Researcher: The target is an antitoxin Xre/MbcA/ParS-like toxin-binding domain-containing protein from Flavobacteriaceae.

Target sequence: MRKFTLSRKYFYLKYLAMTMTALMDNIPVTANPAWVIGYLNDGGFDTQHVNALKKISGANNNVLSEILGVTPKTFNAYSKDISKLKIDTKEHIILLLSLMKKGSEVFNDQEEFNEWLNSPNVFLDNKRPMEFLNTISGIKFIDSRLVAMEYGDNV

Starting minibinder sequence: QIAEFIMSLVDLVAENEDNPEIAEGLIQILEALINGDEDAAMEIIEQELELNEKAGGSSSKRKMSPAAVRVLQSLLRVLRRRKARQ

Backbone model:
Amino acid sequence: MRKFTLSRKYFYLKYLAMTMTALMDNIPVTANPAWVIGYLNDGGFDTQHVNALKKISGANNNVLSEILGVTPKTFNAYSKDISKLKIDTKEHIILLLSLMKKGSEVFNDQEEFNEWLNSPNVFLDNKRPMEFLNTISGIKFIDSRLVAMEYGDNV
Amino acid sequence: QIAEFIMSLVDLVAENEDNPEIAEGLIQILEALINGDEDAAMEIIEQELELNEKAGGSSSKRKMSPAAVRVLQSLLRVLRRRKARQ
Repeated sequence: MRKFTLSRKYFYLKYLAMTMTALMDNIPVTANPAWVIGYLNDGGFDTQHVNALKKISGANNNVLSEILGVTPKTFNAYSKDISKLKIDTKEHIILLLSLMKKGSEVFNDQEEFNEWLNSPNVFLDNKRPMEFLNTISGIKFIDSRLVAMEYGDNV
Repeated sequence: QIAEFIMSLVDLVAENEDNPEIAEGLIQILEALINGDEDAAMEIIEQELELNEKAGGSSSKRKMSPAAVRVLQSLLRVLRRRKARQ
């Protein structure tokens, strides 16, 4: 009887998938500054956080680099080597991941939240919520809007 | 949701370890998603769904389960929506 054995490639891909899932499970839906500071000080930030942001947001590298205040070339390098990332940029990425997680919970799914982020919003003077994500204050503002939606408010 | 599809694909490959042609196609999709190559993933998914449809009136050896087909169809819809936003 011949047995088919799954390839070494499959097991490597499985390992990568499992580590990204564990990483996202550790990020709280509401990441306050104290938690983020502790997480970064414990060395919790990894290239997988950058890759998760790309995959979850569905935003192209130009959009993500603009949000983070870096060039697209610099942003692309982060996926390979995080040693050059400033702690502020690491914090920014973590808060975006936390926001993505909260948005997915508030909406039916991640893609509905992504569509909301990219749609002009009458309650934001027809700006897109994505336009606020380039600052920590903007992220907190959008987070407060999501909290209000959880309680049934129209925002 | 892409992450959830990646984990679903990990499971689907294992469930098809006895069917090398199906398992290898799923591995290629999994690899494309992990590498962030969504265009390649869409192309491979379309090819796998077409092959499955053509296999429908013959041997069950090459037929994906209805659950696997639903996962691939759902993933394809999500990837197409993401591409349309760009």

Every structure and binding effect discussed here is predicted by computation rather than measured. What does the binder mutation M7E do?

Modeller: Predicted affinity falls sharply. M7, in the binder's first helix, rests against target A17 and M18, and with glutamate there the binder has no reliable modelled placement. A charged group probably suits this nonpolar patch poorly, since it must shed water without gaining a partner. M7 stays.

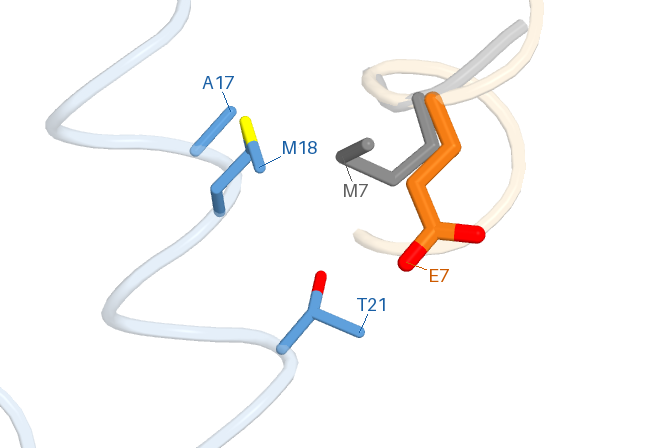
M7E is laid onto the earlier design's pose, with the old side chain gray, the new one orange and target A17, M18 and T21 blue. Throughout, dashed lines are the polar contacts of just the one model drawn; the text counts only contacts that most of the models share.

Researcher: What about E31D, in the second helix?

Modeller: It is strongly disfavored by the calculation. Binder E31 forms a salt bridge with target K9 and lies against both K9 and L13, whereas the mutant's binding arrangement is uncertain. Aspartate keeps the charge but is one methylene shorter, which suggests that reach matters here. The starting design remains the best so far.

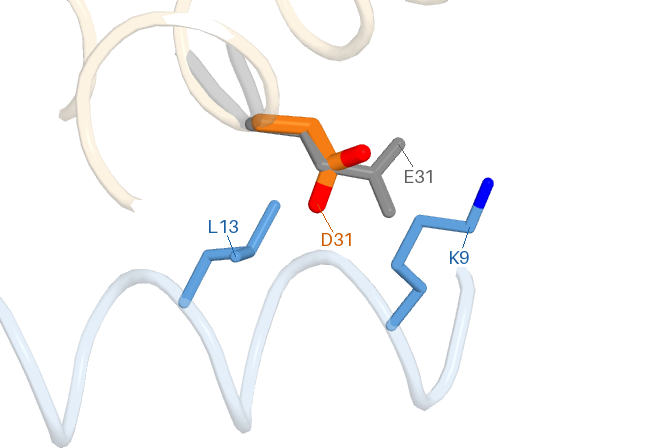
E31D is overlaid on the earlier design's pose beside target K9 and L13.

Researcher: How does V10Y fare in the first helix?

Modeller: Predicted affinity is much lower. Binder V10 sits against target Y10 and K14, with a backbone hydrogen bond to that tyrosine. The mutant yields no dependable complex, so I can only infer that a large ring does not fit where the compact valine does. Valine is retained.

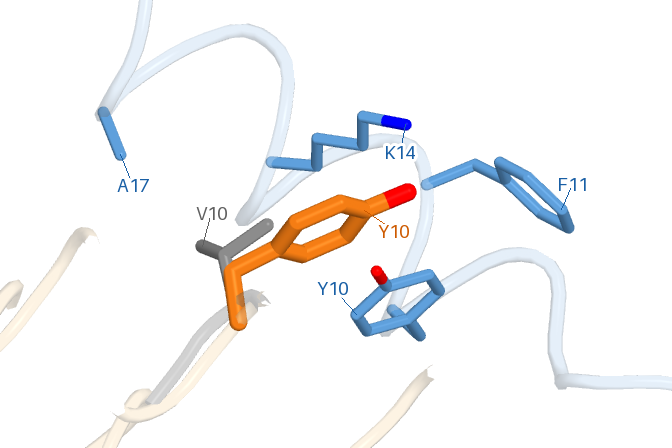
V10Y is superimposed on the earlier design's pose near target Y10, F11, K14 and A17.

Researcher: And A14E, one turn along that helix?

Modeller: The modelled interface improves. Binder A14 only grazes target Y10, but glutamate lies against it, hydrogen bonds to it and forms a salt bridge with target K14. These gains apparently outweigh the loss of binder V10's packing against target Y10 and of binder R85's hydrogen bond to the target E111 backbone. The A14E mutant becomes the best design so far.

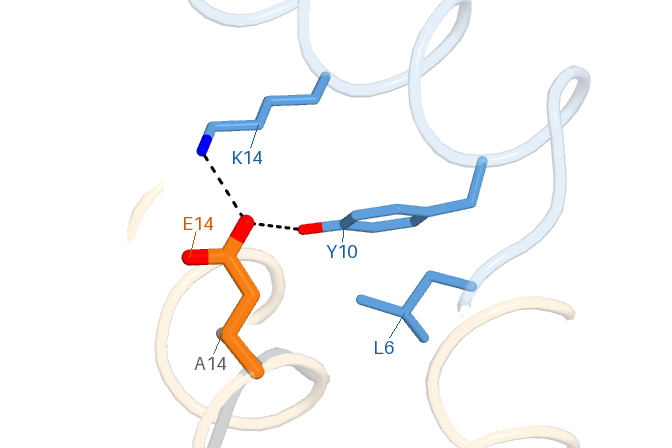
A14E is shown with target L6, Y10 and K14.

Researcher: On that background, what happens with L30R?

Modeller: Predicted affinity drops steeply. L30, in the binder's second helix, nestles against target Y10 and L13, and the arginine mutant cannot be placed with confidence. A long, charged side chain is probably hard to accommodate against that ring and leucine. We keep L30.

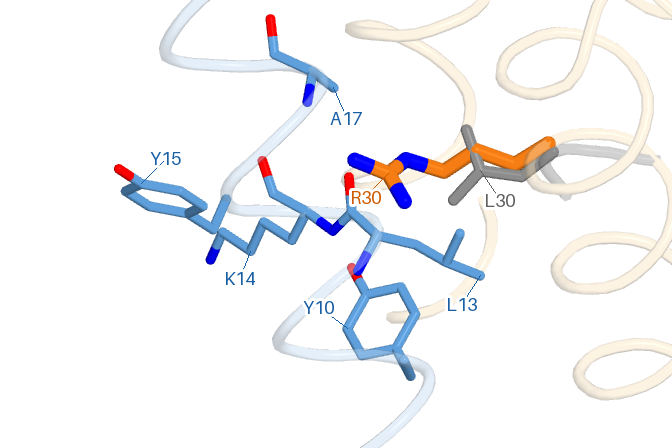
L30R is laid onto the earlier design's pose among target Y10, L13, K14, Y15 and A17.

Researcher: What does Q1Y do at the binder's N-terminus?

Modeller: The modelled interface deteriorates. Q1, a loop residue, makes only glancing contact with target D109 and Q110. Tyrosine settles against Q110, and binder R85 regains its hydrogen bond to the target E111 backbone, but binder R81 loses its salt bridge to target E112. That loss may outweigh the gains. The mutation is dropped.

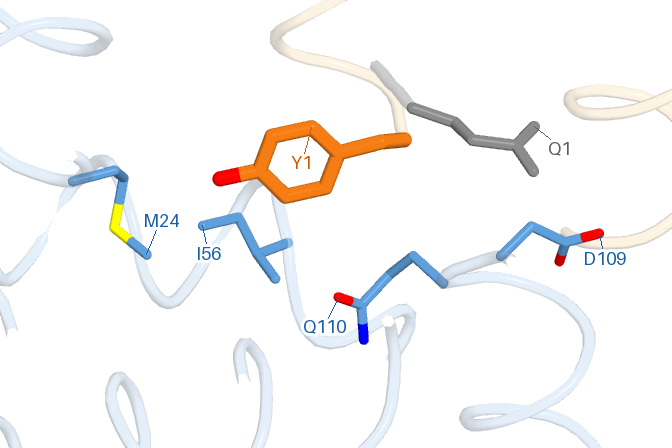
Q1Y appears with target M24, I56, D109 and Q110.

Researcher: And Q1N at the same position?

Modeller: Predicted affinity rises. Asparagine also lies against target Q110, while binder R81 gains a salt bridge with target D109 and binder I34 loses contact with target L16. Since tyrosine reaches Q110 too, that contact alone cannot explain the gain. A smaller residue may leave R81 freer to engage the acidic patch. Q1N is carried forward with A14E.

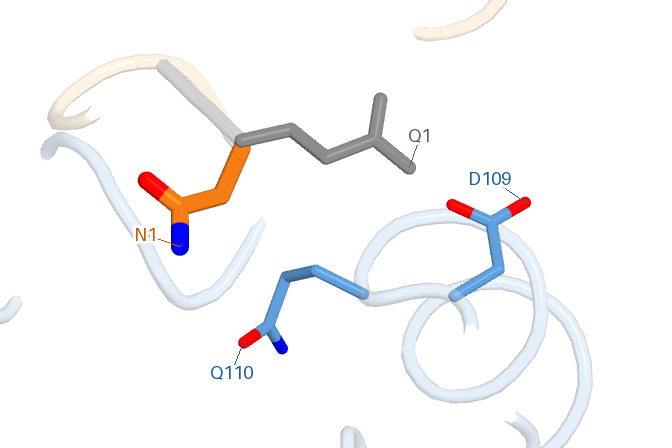
Q1N is drawn beside target D109 and Q110.

Researcher: What is the effect of A3L, early in the first helix?

Modeller: Predicted affinity is much higher. Alanine scarcely reaches target M20, whereas leucine fits against M20, M24, K55 and I56. Binder I34 also gains contact with target A17, and binder R82 adds a hydrogen bond to the target I56 backbone. Leucine probably fills a largely hydrophobic space that a methyl group leaves open. The best design so far is now Q1N+A3L+A14E.

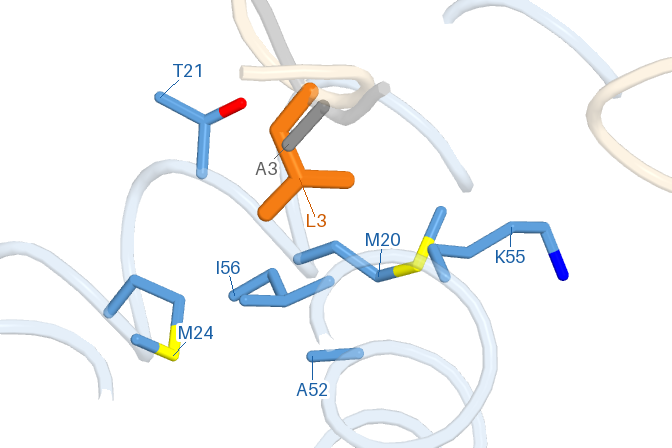
A3L is shown among target M20, T21, M24, A52, K55 and I56.

Researcher: How does N1S compare with that design?

Modeller: Predicted affinity is about the same. Serine keeps the contact with target Q110, and binder R85 comes to rest against target E115. Either small polar residue seems acceptable at this terminus, and N1 stays.

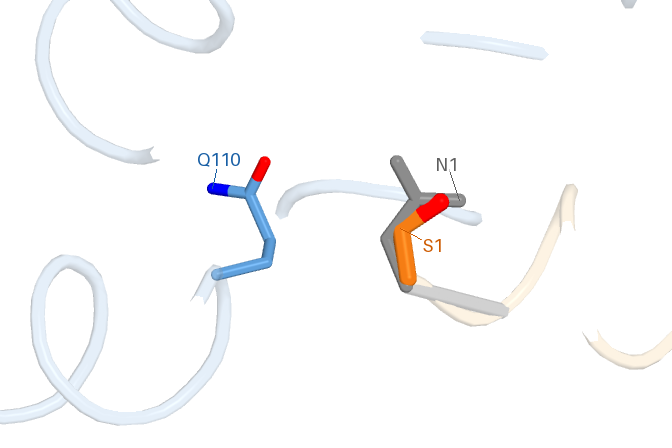
N1S appears next to target Q110.

Researcher: What about I6Y, in the first helix?

Modeller: The calculation has no real preference. Binder I6 touches target A17, and tyrosine extends this to M20 and K55. Binder R85 gains packing and a salt bridge with target E115, but binder L30 and I34 lose their contacts with target Y10 and A17, respectively. The gains and losses may cancel, and I6 is kept.

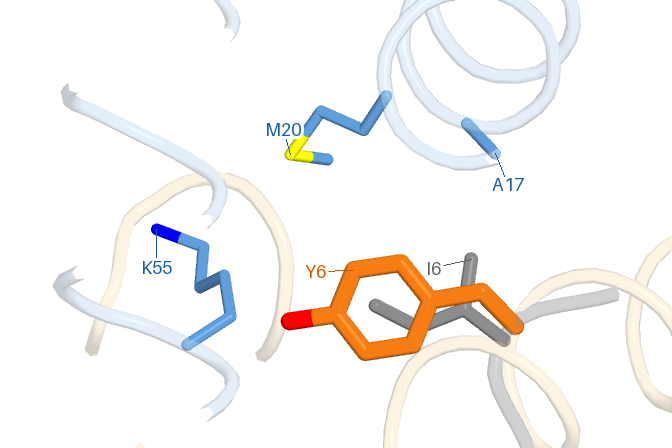
I6Y is drawn with target A17, M20 and K55.

Researcher: And E17G, in the loop after that helix?

Modeller: Predicted affinity holds roughly steady. Binder E17 leans on target L6, while glycine merely brushes target F4. That contact between loops seems to contribute little. The design retains E17.

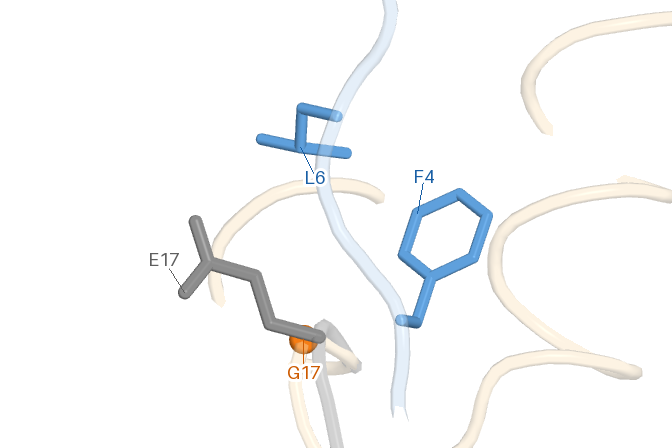
E17G is shown near target F4 and L6.

Researcher: What happens with E14L?

Modeller: The calculation strongly disfavors it, and no trustworthy binding arrangement emerges. Leucine cannot supply glutamate's hydrogen bond to target Y10 or its salt bridge with target K14. Alanine lacks both as well yet still gives a modelled complex, so leucine's branched, nonpolar bulk may carry an extra cost. E14 remains.

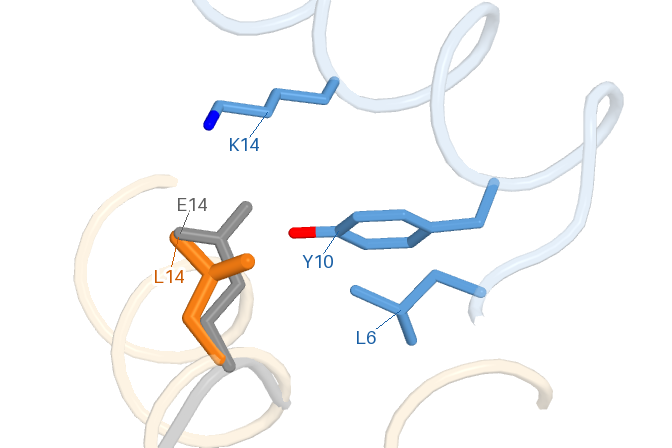
E14L is overlaid on the earlier design's pose with target L6, Y10 and K14.

Researcher: How does V10K do?

Modeller: Predicted affinity falls a long way. In the best design so far, binder V10 touches target K14 and has its backbone hydrogen bond to target Y10. With lysine, the binder's position is unresolved. As with tyrosine, extra size may be the problem, perhaps compounded by repulsion from target K14. V10 stays.

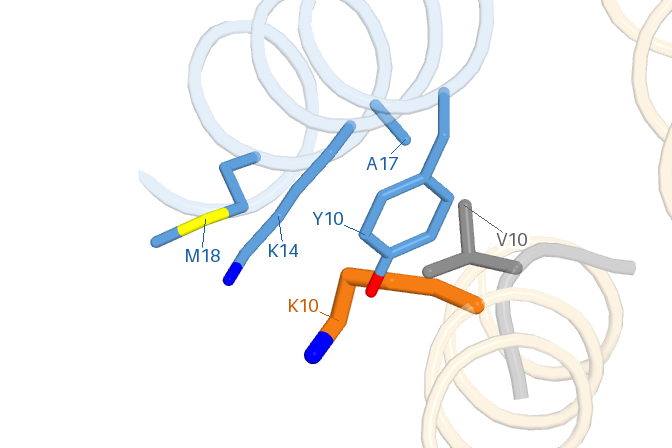
V10K appears among target Y10, K14, A17 and M18.

Researcher: What about P20A, near the start of the second helix?

Modeller: There is little change in predicted affinity. Proline and alanine both sit against target F4, so a small nonpolar surface seems sufficient, with or without the proline ring. P20 is kept.

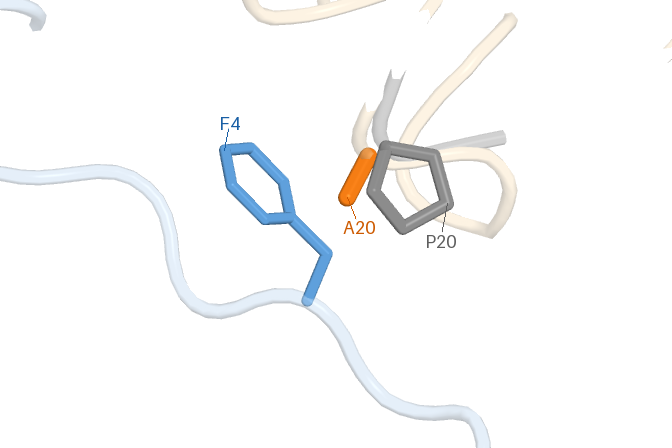
P20A is drawn beside target F4.

Researcher: And I2M, in the first helix?

Modeller: The modelled interface is about as good as before. Methionine lies against target K55 as isoleucine does, suggesting that this contact tolerates different hydrophobic shapes. The mutation is not carried forward.

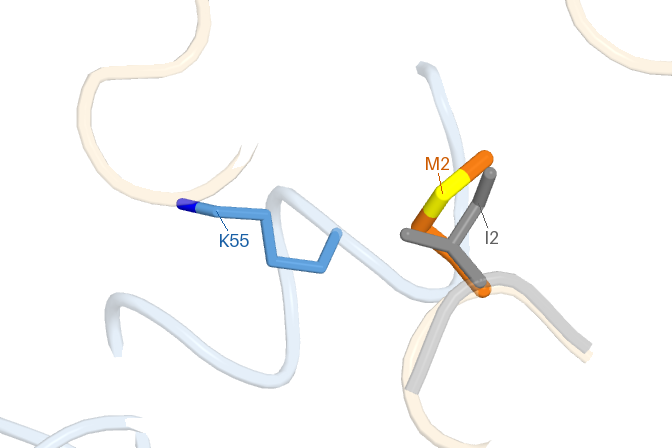
I2M is shown with target K55.

Researcher: What does L33I do in the second helix?

Modeller: Predicted affinity is essentially unchanged. Both isomers only skim target K55. Binder L3 loses its contact with K55, and binder I34 its contact with target A17, without evident cost. L33 remains.

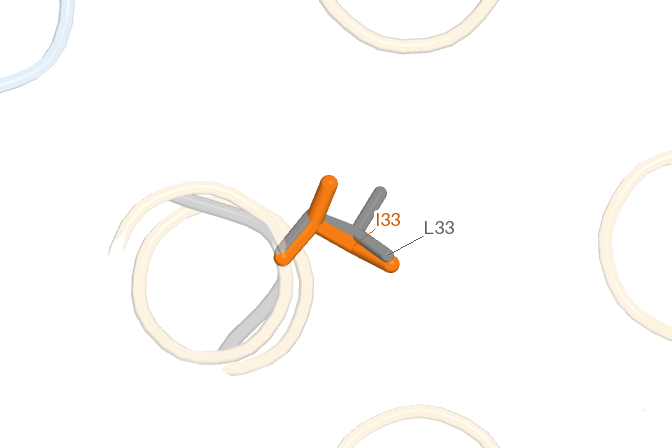
L33I is shown with no target residue close enough to be drawn.

Researcher: How about A68V, in the fourth helix?

Modeller: It is neither favored nor disfavored by the calculation. Neither side chain makes a lasting contact with the target, which probably explains the indifference. We keep A68.

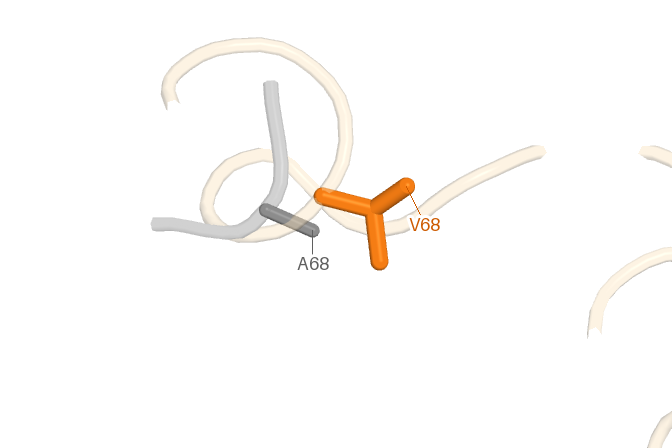
A68V appears without target residues, as none lies near enough to draw.

Researcher: What happens with V10W?

Modeller: The modelled interface deteriorates greatly. Where valine rests against target K14, tryptophan spreads across Y10, L13, K14 and A17, but without the backbone hydrogen bond. Binder I27 gains contact with target F4, and binder Q86 hydrogen bonds to the target G58 backbone. However, binder I6, M7 and E14 lose their packing against target A17, M18 and Y10, respectively. The bulky ring probably displaces the first helix, so added contacts at one position come at its neighbors' expense. Valine is retained.

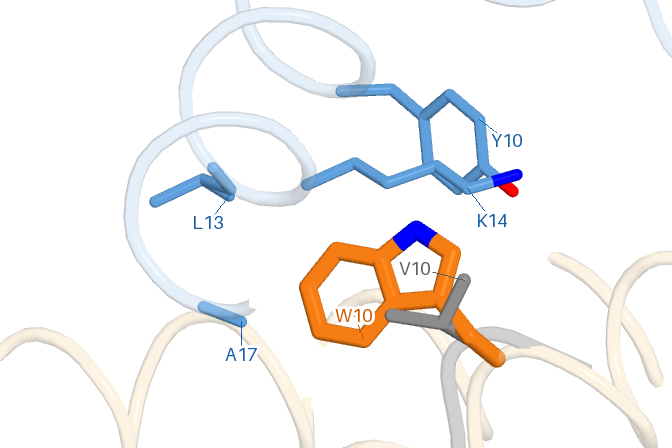
V10W is drawn with target Y10, L13, K14 and A17.

Researcher: Which design is best overall?

Modeller: Q1N+A3L+A14E, which has a confidently modelled interface and much higher predicted affinity than the start.

Its sequence is: NILEFIMSLVDLVEENEDNPEIAEGLIQILEALINGDEDAAMEIIEQELELNEKAGGSSSKRKMSPAAVRVLQSLLRVLRRRKARQ

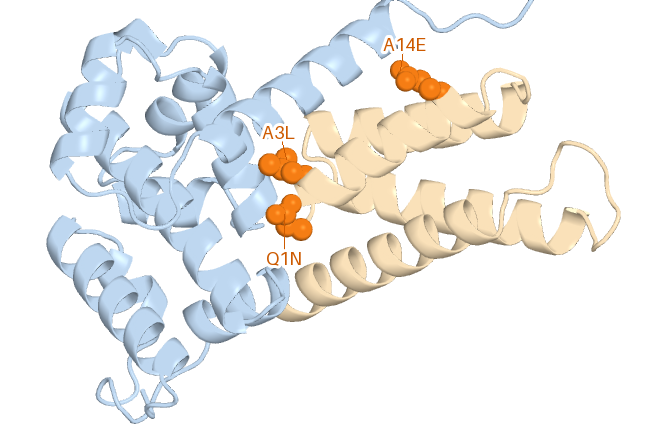
The whole final complex has the target in pale blue and the binder in pale orange, with side chains that differ from the start as orange spheres.

Researcher: What does this target want from a binder?

Modeller: The predictions favor a hydrophobic center with well-placed charges around it. The center has leucine at binder position 3 against target M20, M24 and I56, methionine at 7 against target A17, M18 and T21, compact valine at 10 against target K14, and leucine at 30 against target Y10 and L13. Binder glutamates at 14 and 31 pair with target K14 and K9, and the one at 14 also hydrogen bonds to target Y10. A small polar residue is favored at binder position 1.

In the modelled complex, binder R81, R82 and R85 meet the target's acidic D109, E111, E112 and E115, and binder I34 contacts target L13, A17 and K55, though no mutant tests these positions. Binder positions 2, 6, 17, 20, 33 and 68 tolerate the one substitution tried at each.

The predictions argue against putting charge into the nonpolar contacts at 7 and 30, enlarging the side chain at 10, shortening the glutamate at 31, or placing leucine at 14 or tyrosine at 1. Added bulk seems to help where it fills open space and leaves neighboring contacts intact.